# Changing an antibody Fv against glycine cleavage system H protein

The target is bacterial glycine cleavage system H protein: MNKLNFPPDLLYHPEHLWVRRLEDGLALIGVSDFAQDQLGKVVYIDLPQPDDAVEAGREMGAIESAKSVSDLIAPLSGVVVEVNAALDQDPSPLNADPYGQGWIAKIRPSQPEELDALLPVHEYLRRIQ

The starting Fv, numbered sequentially along each chain: VH: DVQLQESGPGLVKPSQSLSLTCSVTGYSITSSYLSNWIRQFPGNKLEWMGYIDYAGNIEYNPSLKNRVSITRDTSKNQFFLKLNSVTAEDTARYYCTRWQDGLDYWGQGTLVTVSA VL: DIVMTQSQKFMSTSVGDRVSITCKASQNIYGNLAWYQQKPGQSPKLLIYSADDRATGVPDRFTGSGSGTDFTLTINNMKSEDLADYFCQQWSGIPFTFGAGTKLELK

Nothing here is measured in a lab: both the structures and the effects of changes are computer predictions.

## Design 1: VH p.Leu34Lys

VH Leu34, in CDR-H1, rests against target Pro8 and Asp9. Does the lysine variant retain less predicted affinity than the starting design, the first incumbent?

Result: Yes, it is predicted to retain far less. The model cannot place it reliably. A charged side chain probably suits the nonpolar proline ring poorly, despite the aspartate nearby.

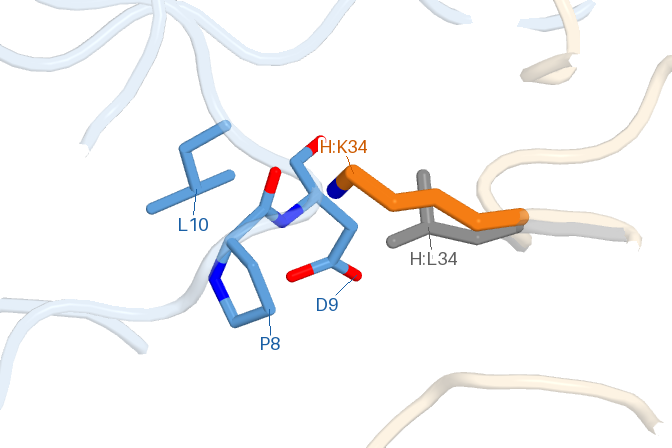
VH p.Leu34Lys laid onto the earlier pose, with the old side chain gray, the new one orange, and target Pro8, Asp9 and Leu10 blue. Here and below, any dashes link polar atoms that lie close in one sampled model; the description keeps to bonds found in a majority of the models.

## Design 2: VH p.Tyr54Glu/p.Trp99Phe

VH Tyr54 (CDR-H2) lies against target Arg21 and hydrogen-bonds to its backbone, while VH Trp99 (CDR-H3) covers target Pro8 and Asp9. Would this variant be expected to bind less well than the incumbent?

Result: Yes, much weaker binding is expected. No dependable binding mode emerges. Both changes shrink an aromatic contact surface or remove it, but their effects cannot be separated.

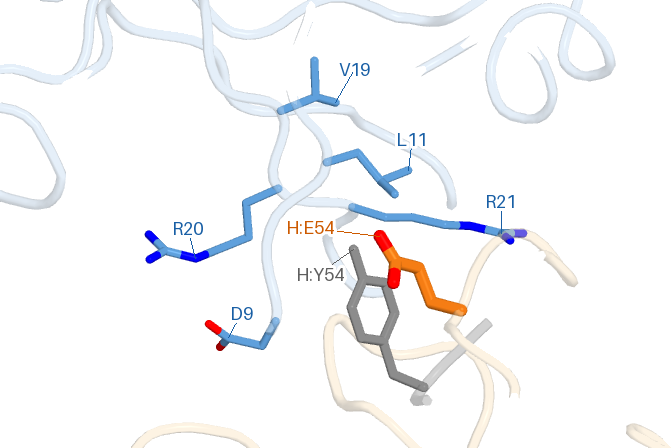
VH p.Tyr54Glu beside target Asp9, Arg20 and Arg21.

## Design 3: VH p.Ala55Tyr

VH Ala55, in CDR-H2, only grazes target Arg21. Could tyrosine here weaken the interaction?

Result: Unlikely; it is predicted to strengthen it, and this design becomes the incumbent. The tyrosine meets target Leu11 and Arg21, probably covering surface that a methyl group cannot reach.

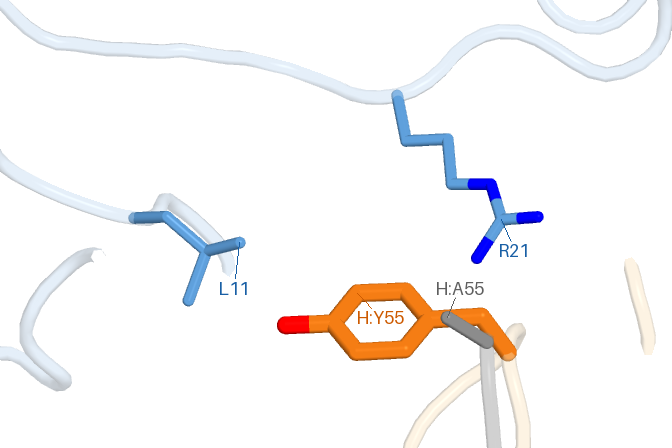
VH p.Ala55Tyr beside target Leu11 and Arg21.

## Design 4: VH p.Ser32Gly and VL p.Gly31Ala/p.Asp53Asn

VH Ser32 (CDR-H1) brushes target Asp9, Arg20 and Arg21. VL Gly31 (CDR-L1) shares a backbone hydrogen bond with target Leu4, and VL Asp53 (CDR-L2) skims target Lys3. Statement: these changes would impair recognition. True?

Result: Not true; predicted recognition stays about steady, and the incumbent remains. VL Ala31 keeps the backbone bond and meets target Lys3, while VL Ser67 reaches target Asn2. However, VL Asn53 leaves target Lys3, VL Ser50 loses its hydrogen bond to that lysine, and VH Gly32 brushes only target Asp9. Gains and losses may cancel.

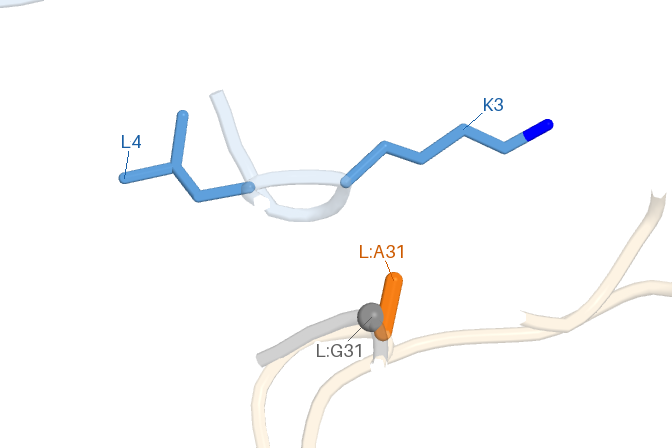
VL p.Gly31Ala beside target Lys3 and Leu4.

## Design 5: VH p.Tyr54Glu/p.Glu59Tyr

In CDR-H2, VH Tyr54 holds target Arg21 and VH Glu59 leans on target His122. Does this variant retain less predicted affinity than the incumbent?

Result: Yes, far less is predicted, and its position on the target is uncertain. Sharing VH p.Tyr54Glu with design 2 makes that change a suspect, though neither design isolates it.

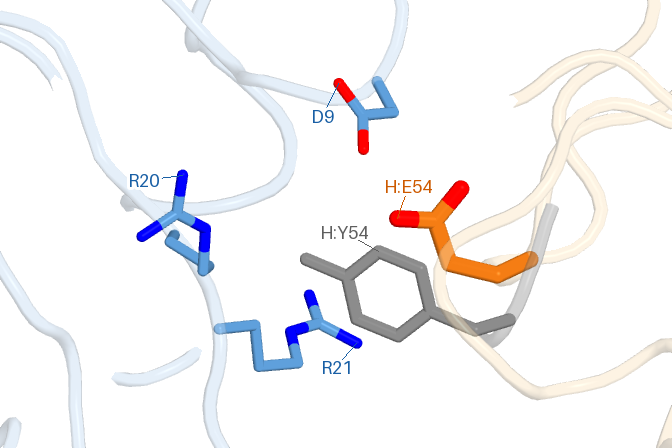
VH p.Tyr54Glu beside target Asp9, Arg20 and Arg21.

## Design 6: VL p.Asp53Ser/p.Ser92Asp/p.Phe96Pro

VL Asp53 skims target Lys3. In CDR-L3, VL Ser92 grazes target His122 and Leu125, and VL Phe96 sits against target Pro8. Would weaker binding be expected than for the incumbent?

Result: Yes, much weaker binding is predicted. There is no trustworthy complex to inspect. Losing the aromatic ring or putting a charge near a leucine could each contribute.

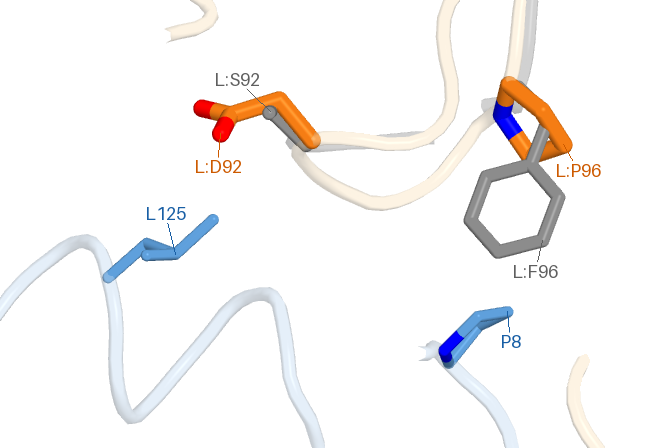
VL p.Ser92Asp/p.Phe96Pro laid onto the earlier pose, with target Pro8 and Leu125.

## Design 7: VH p.Trp99Phe and VL p.Asn32Ala/p.Trp91Tyr

VH Trp99 and VL Trp91 (CDR-L3) both press against target Pro8. VL Trp91 and VL Asn32 (CDR-L1) hydrogen-bond to the backbone of target Phe6. Could these changes weaken the interaction?

Result: Yes, they are predicted to weaken it greatly, leaving no reliable placement. Alanine has no side-chain hydrogen-bonding group, and smaller rings may enclose the proline less well, but no single change can be blamed.

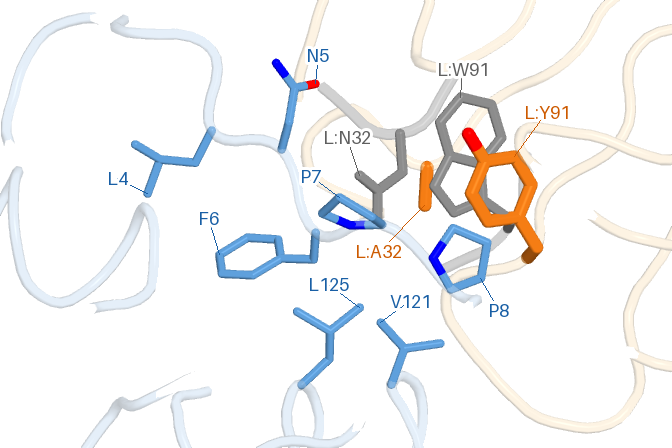
VL p.Asn32Ala/p.Trp91Tyr beside target Asn5, Phe6, Pro7 and Pro8.

## Design 8: VH p.Tyr54Asp/p.Tyr55Leu

Both VH tyrosines lie against target Arg21, with Tyr54 bonding to its backbone and Tyr55 also reaching target Leu11. Statement: replacing them would impair recognition. True?

Result: True, predicted recognition is impaired. VH Asp54 loses the hydrogen bond and scarcely reaches target Arg21, while VH Leu55 keeps the arginine but loses target Leu11. An opposite charge apparently does not make up for the lost rings.

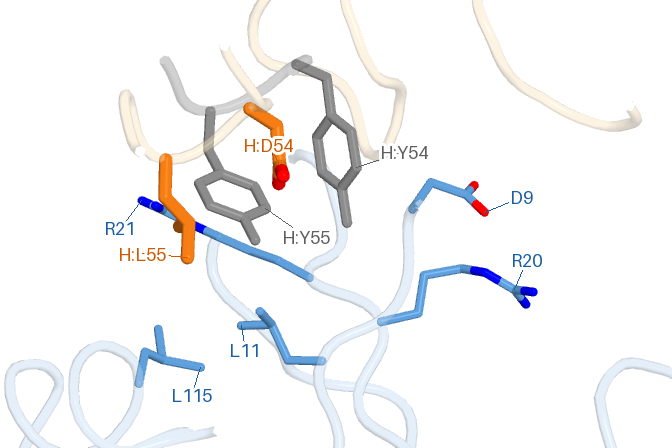
VH p.Tyr54Asp/p.Tyr55Leu beside target Leu11, Arg20 and Arg21.

## Design 9: VL p.Phe96Val

VL Phe96 sets its ring against target Pro8. Does the valine variant retain less predicted affinity than the incumbent?

Result: Yes, it is predicted to retain far less. The model settles on no clear arrangement. Valine is also hydrophobic, so this position probably needs reach or an aromatic face as well.

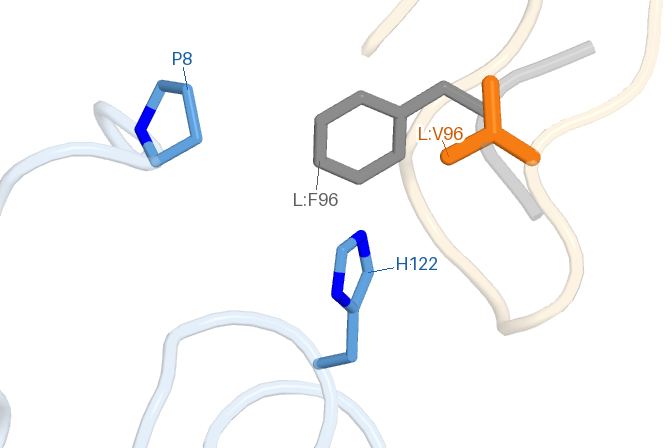
VL p.Phe96Val with target Pro8 and His122.

## Design 10: VL p.Phe96Trp

The same VL Phe96, next to target Pro8, becomes tryptophan. Would this variant be expected to bind less well than the incumbent?

Result: No; better binding is expected, and it becomes the incumbent. VL Trp96 keeps the proline contact, although packing is lost between VH Tyr55 and target Leu11, and between VL Asn32 and target Phe6. Prolines stack well on aromatic faces, and the broader indole may outweigh those losses.

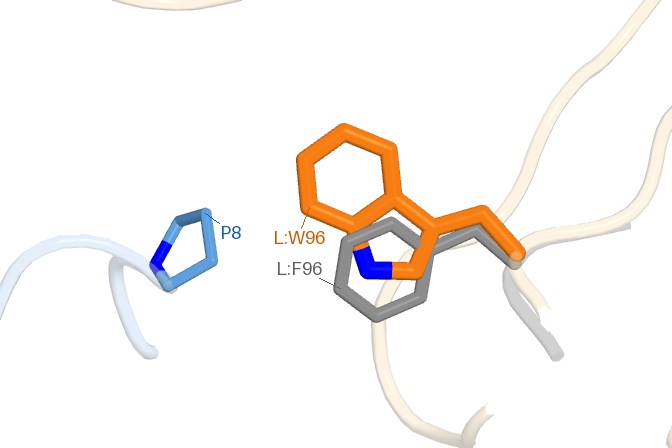
VL p.Phe96Trp beside target Pro8.

## Design 11: VL p.Gly31Ala

VL Gly31 hydrogen-bonds to target Leu4, backbone to backbone. Could alanine alone weaken the interaction?

Result: Unlikely; it is predicted to stay similar, so the incumbent stands. The bond survives, the methyl group meets target Lys3, and VL Ser50 gains a hydrogen bond to target Asn5. These added contacts bring no evident benefit.

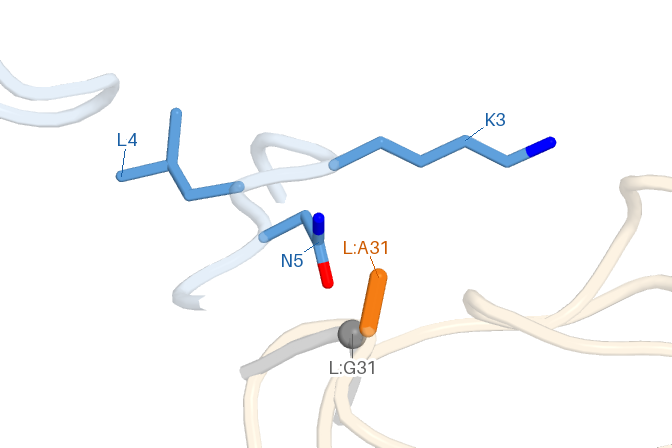
VL p.Gly31Ala beside target Lys3, Leu4 and Asn5.

## Design 12: VH p.Ser31Arg

VH Ser31, in CDR-H1, makes only glancing contact with target Glu23. Statement: arginine here would impair recognition. True?

Result: Not true; predicted recognition stays about steady, and the change is not kept. The arginine lies along target Glu23 and forms a salt bridge. The cost of desolvating the charges and ordering a long side chain may offset the attraction.

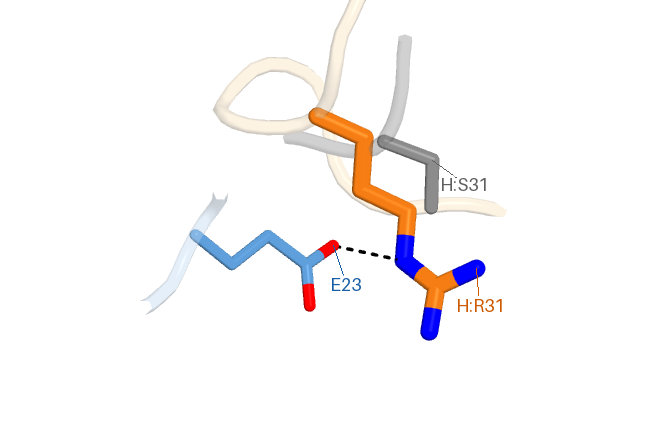
VH p.Ser31Arg beside target Glu23.

## Design 13: VL p.Ile94Tyr

VL Ile94, in CDR-L3, nestles against target His122. Does the tyrosine variant retain less predicted affinity than the incumbent?

Result: Yes, far less is predicted, with no convincing bound structure. Tyrosine may be too bulky for the space that isoleucine occupies.

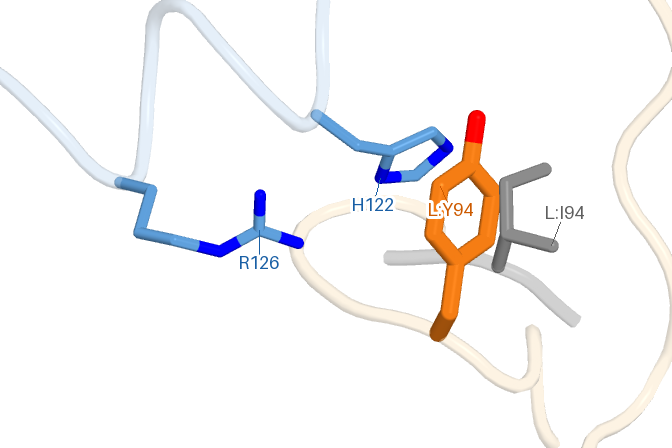
VL p.Ile94Tyr beside target His122 and Arg126.

## Design 14: VH p.Asp101Asn and VL p.Gly31Ala/p.Ser92Ala

VH Asp101 (CDR-H3) has no lasting contact with the target. VL Gly31 bonds to the backbone of target Leu4, and VL Ser92 grazes target His122 and Leu125. Would weaker binding be expected than for the incumbent?

Result: No; better binding is predicted, and all three changes enter the incumbent. VL Ala31 keeps its bond and touches target Lys3 and Asn5, while VL Asn32 again rests against target Phe6. Contacts at the other two changed positions stay as they were. Since VL p.Gly31Ala alone is neutral, the gain probably needs at least one companion change, but the contacts do not show which.

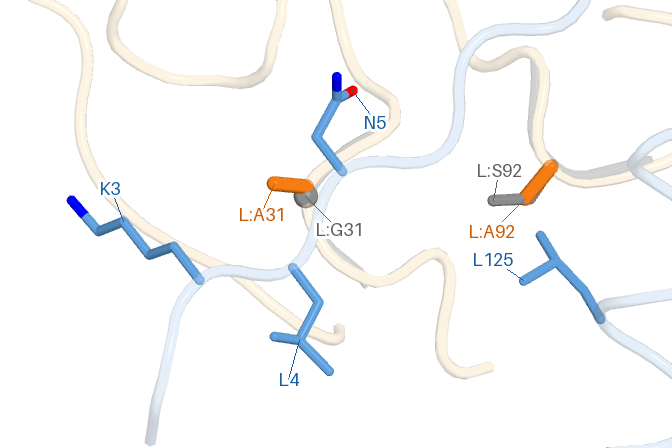
VL p.Gly31Ala/p.Ser92Ala with target Lys3, Leu4, Asn5 and Leu125.

## Design 15: VH p.Tyr54Lys

VH Tyr54 still lies against target Arg21 and bonds to its backbone. Could lysine here weaken the interaction?

Result: Yes, it is predicted to weaken it greatly. The lysine keeps the hydrogen bond but loses the packing, and brings a positive charge near the arginine. Since designs with either charge here fare poorly, the ring itself probably matters.

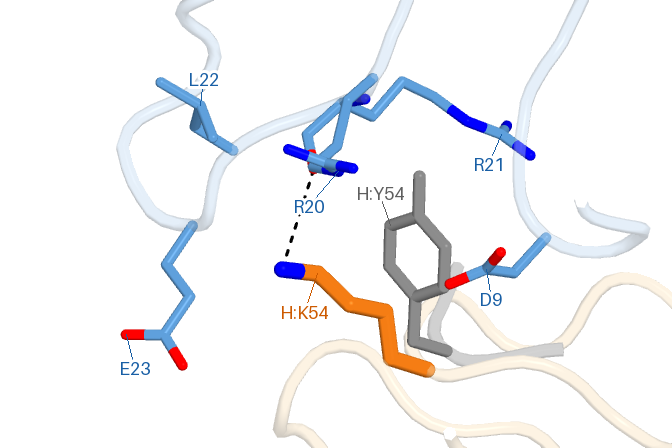
VH p.Tyr54Lys beside target Arg20, Arg21 and Glu23.

## Design 16: VL p.Tyr30Met/p.Asn32His/p.Ile94Thr

VL Tyr30 (CDR-L1) spans target Leu4, Phe6, Leu125 and Ile128. VL Asn32 touches target Phe6 and bonds to its backbone, and VL Ile94 meets target His122. Statement: these changes would impair recognition. True?

Result: True, predicted recognition is impaired. VL His32 preserves the asparagine's contacts, but VL Met30 keeps only target Phe6 and VL Thr94 disengages. Reduced hydrophobic coverage is a plausible cause.

VH contacts shift too. VH Leu34 leaves target Pro8, and VH Tyr54 and Tyr55 lose their packing against target Arg21. VH Tyr54 gains a hydrogen bond to target Arg20, while target Asp9 meets VH Tyr51 and nears the like-charged VH Asp53.

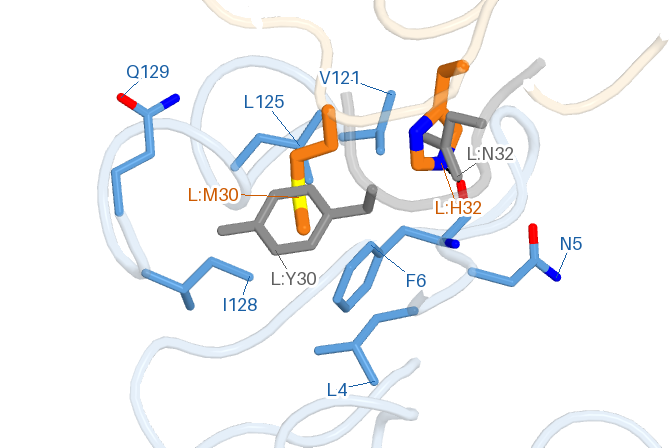
VL p.Tyr30Met/p.Asn32His with target Leu4, Phe6, Leu125 and Ile128.

## Design 17: VH p.Tyr33Gly/p.Asn57Ser

Neither VH Tyr33 (CDR-H1) nor VH Asn57 (CDR-H2) touches the target consistently. Does this variant retain less predicted affinity than the incumbent?

Result: No, it is predicted to hold more, and it becomes the incumbent. VH Ser57 hydrogen-bonds to target Arg21, and VH Gly33 just reaches target Asp9. The new bond may help, as may added loop freedom from glycine, but neither change is tested alone.

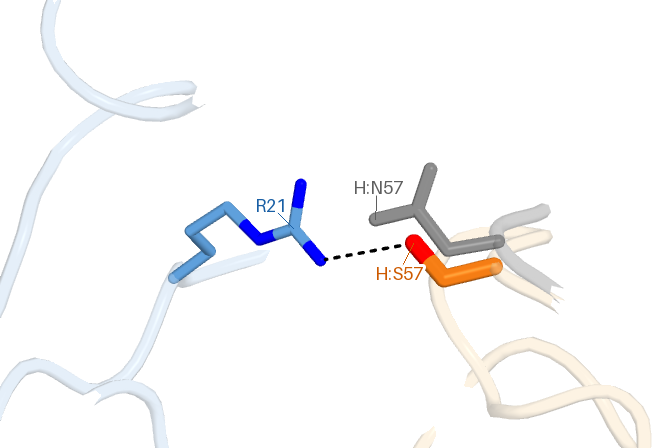
VH p.Asn57Ser beside target Arg21.

## The changes carried forward

Design 17 is the best overall, with far better predicted binding than the start and a confidently modelled interface. It carries VH p.Tyr33Gly/p.Ala55Tyr/p.Asn57Ser/p.Asp101Asn and VL p.Gly31Ala/p.Ser92Ala/p.Phe96Trp.

Its sequence: VH: DVQLQESGPGLVKPSQSLSLTCSVTGYSITSSGLSNWIRQFPGNKLEWMGYIDYYGSIEYNPSLKNRVSITRDTSKNQFFLKLNSVTAEDTARYYCTRWQNGLDYWGQGTLVTVSA VL: DIVMTQSQKFMSTSVGDRVSITCKASQNIYANLAWYQQKPGQSPKLLIYSADDRATGVPDRFTGSGSGTDFTLTINNMKSEDLADYFCQQWAGIPWTFGAGTKLELK

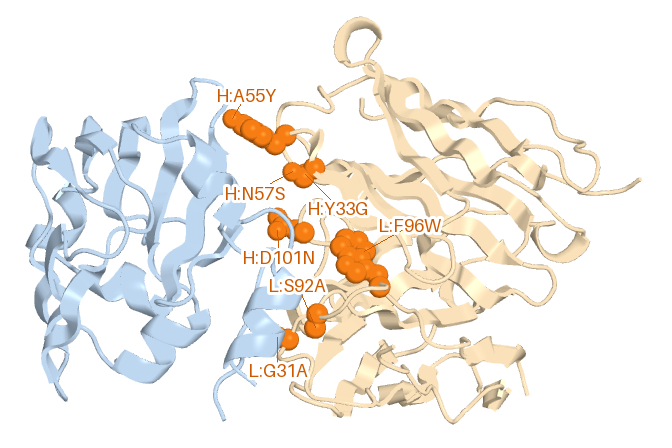
The whole final complex, with the target pale blue, the binder pale orange, and side chains that differ from the start as orange spheres.

## What this target wants from a binder

Around target Pro8, the predictions favor large nonpolar side chains: VH Leu34 and Trp99 with VL Trp91 and Trp96. The clearest preference is at VL position 96, where tryptophan beats phenylalanine and valine falls far behind.

At target Arg21, they favor tyrosines at VH positions 54 and 55. In the final model, a hydrogen bond from VH Ser57 and a salt bridge from VH Asp53 accompany these rings.

Along the target's N-terminal loop, the favored designs keep hydrogen bonds to its backbone from VL Asn32, VL Trp91 and a small residue at VL position 31, while VL Ser50 and Asp52 hold target Lys3. Aromatic VL Tyr30 bridges this loop and the target's C-terminal helix, where VL Ile94 and VH Glu59 meet target His122.

The predictions argue against lysine at VH position 34, charged replacements for VH Tyr54, small residues at VL position 96 and tyrosine at VL position 94. Replacing VH Trp99, VL Trp91 or VL Tyr30 also looks risky, though that evidence comes only from combined changes. An extra contact, even a salt bridge to target Glu23, need not improve predicted binding.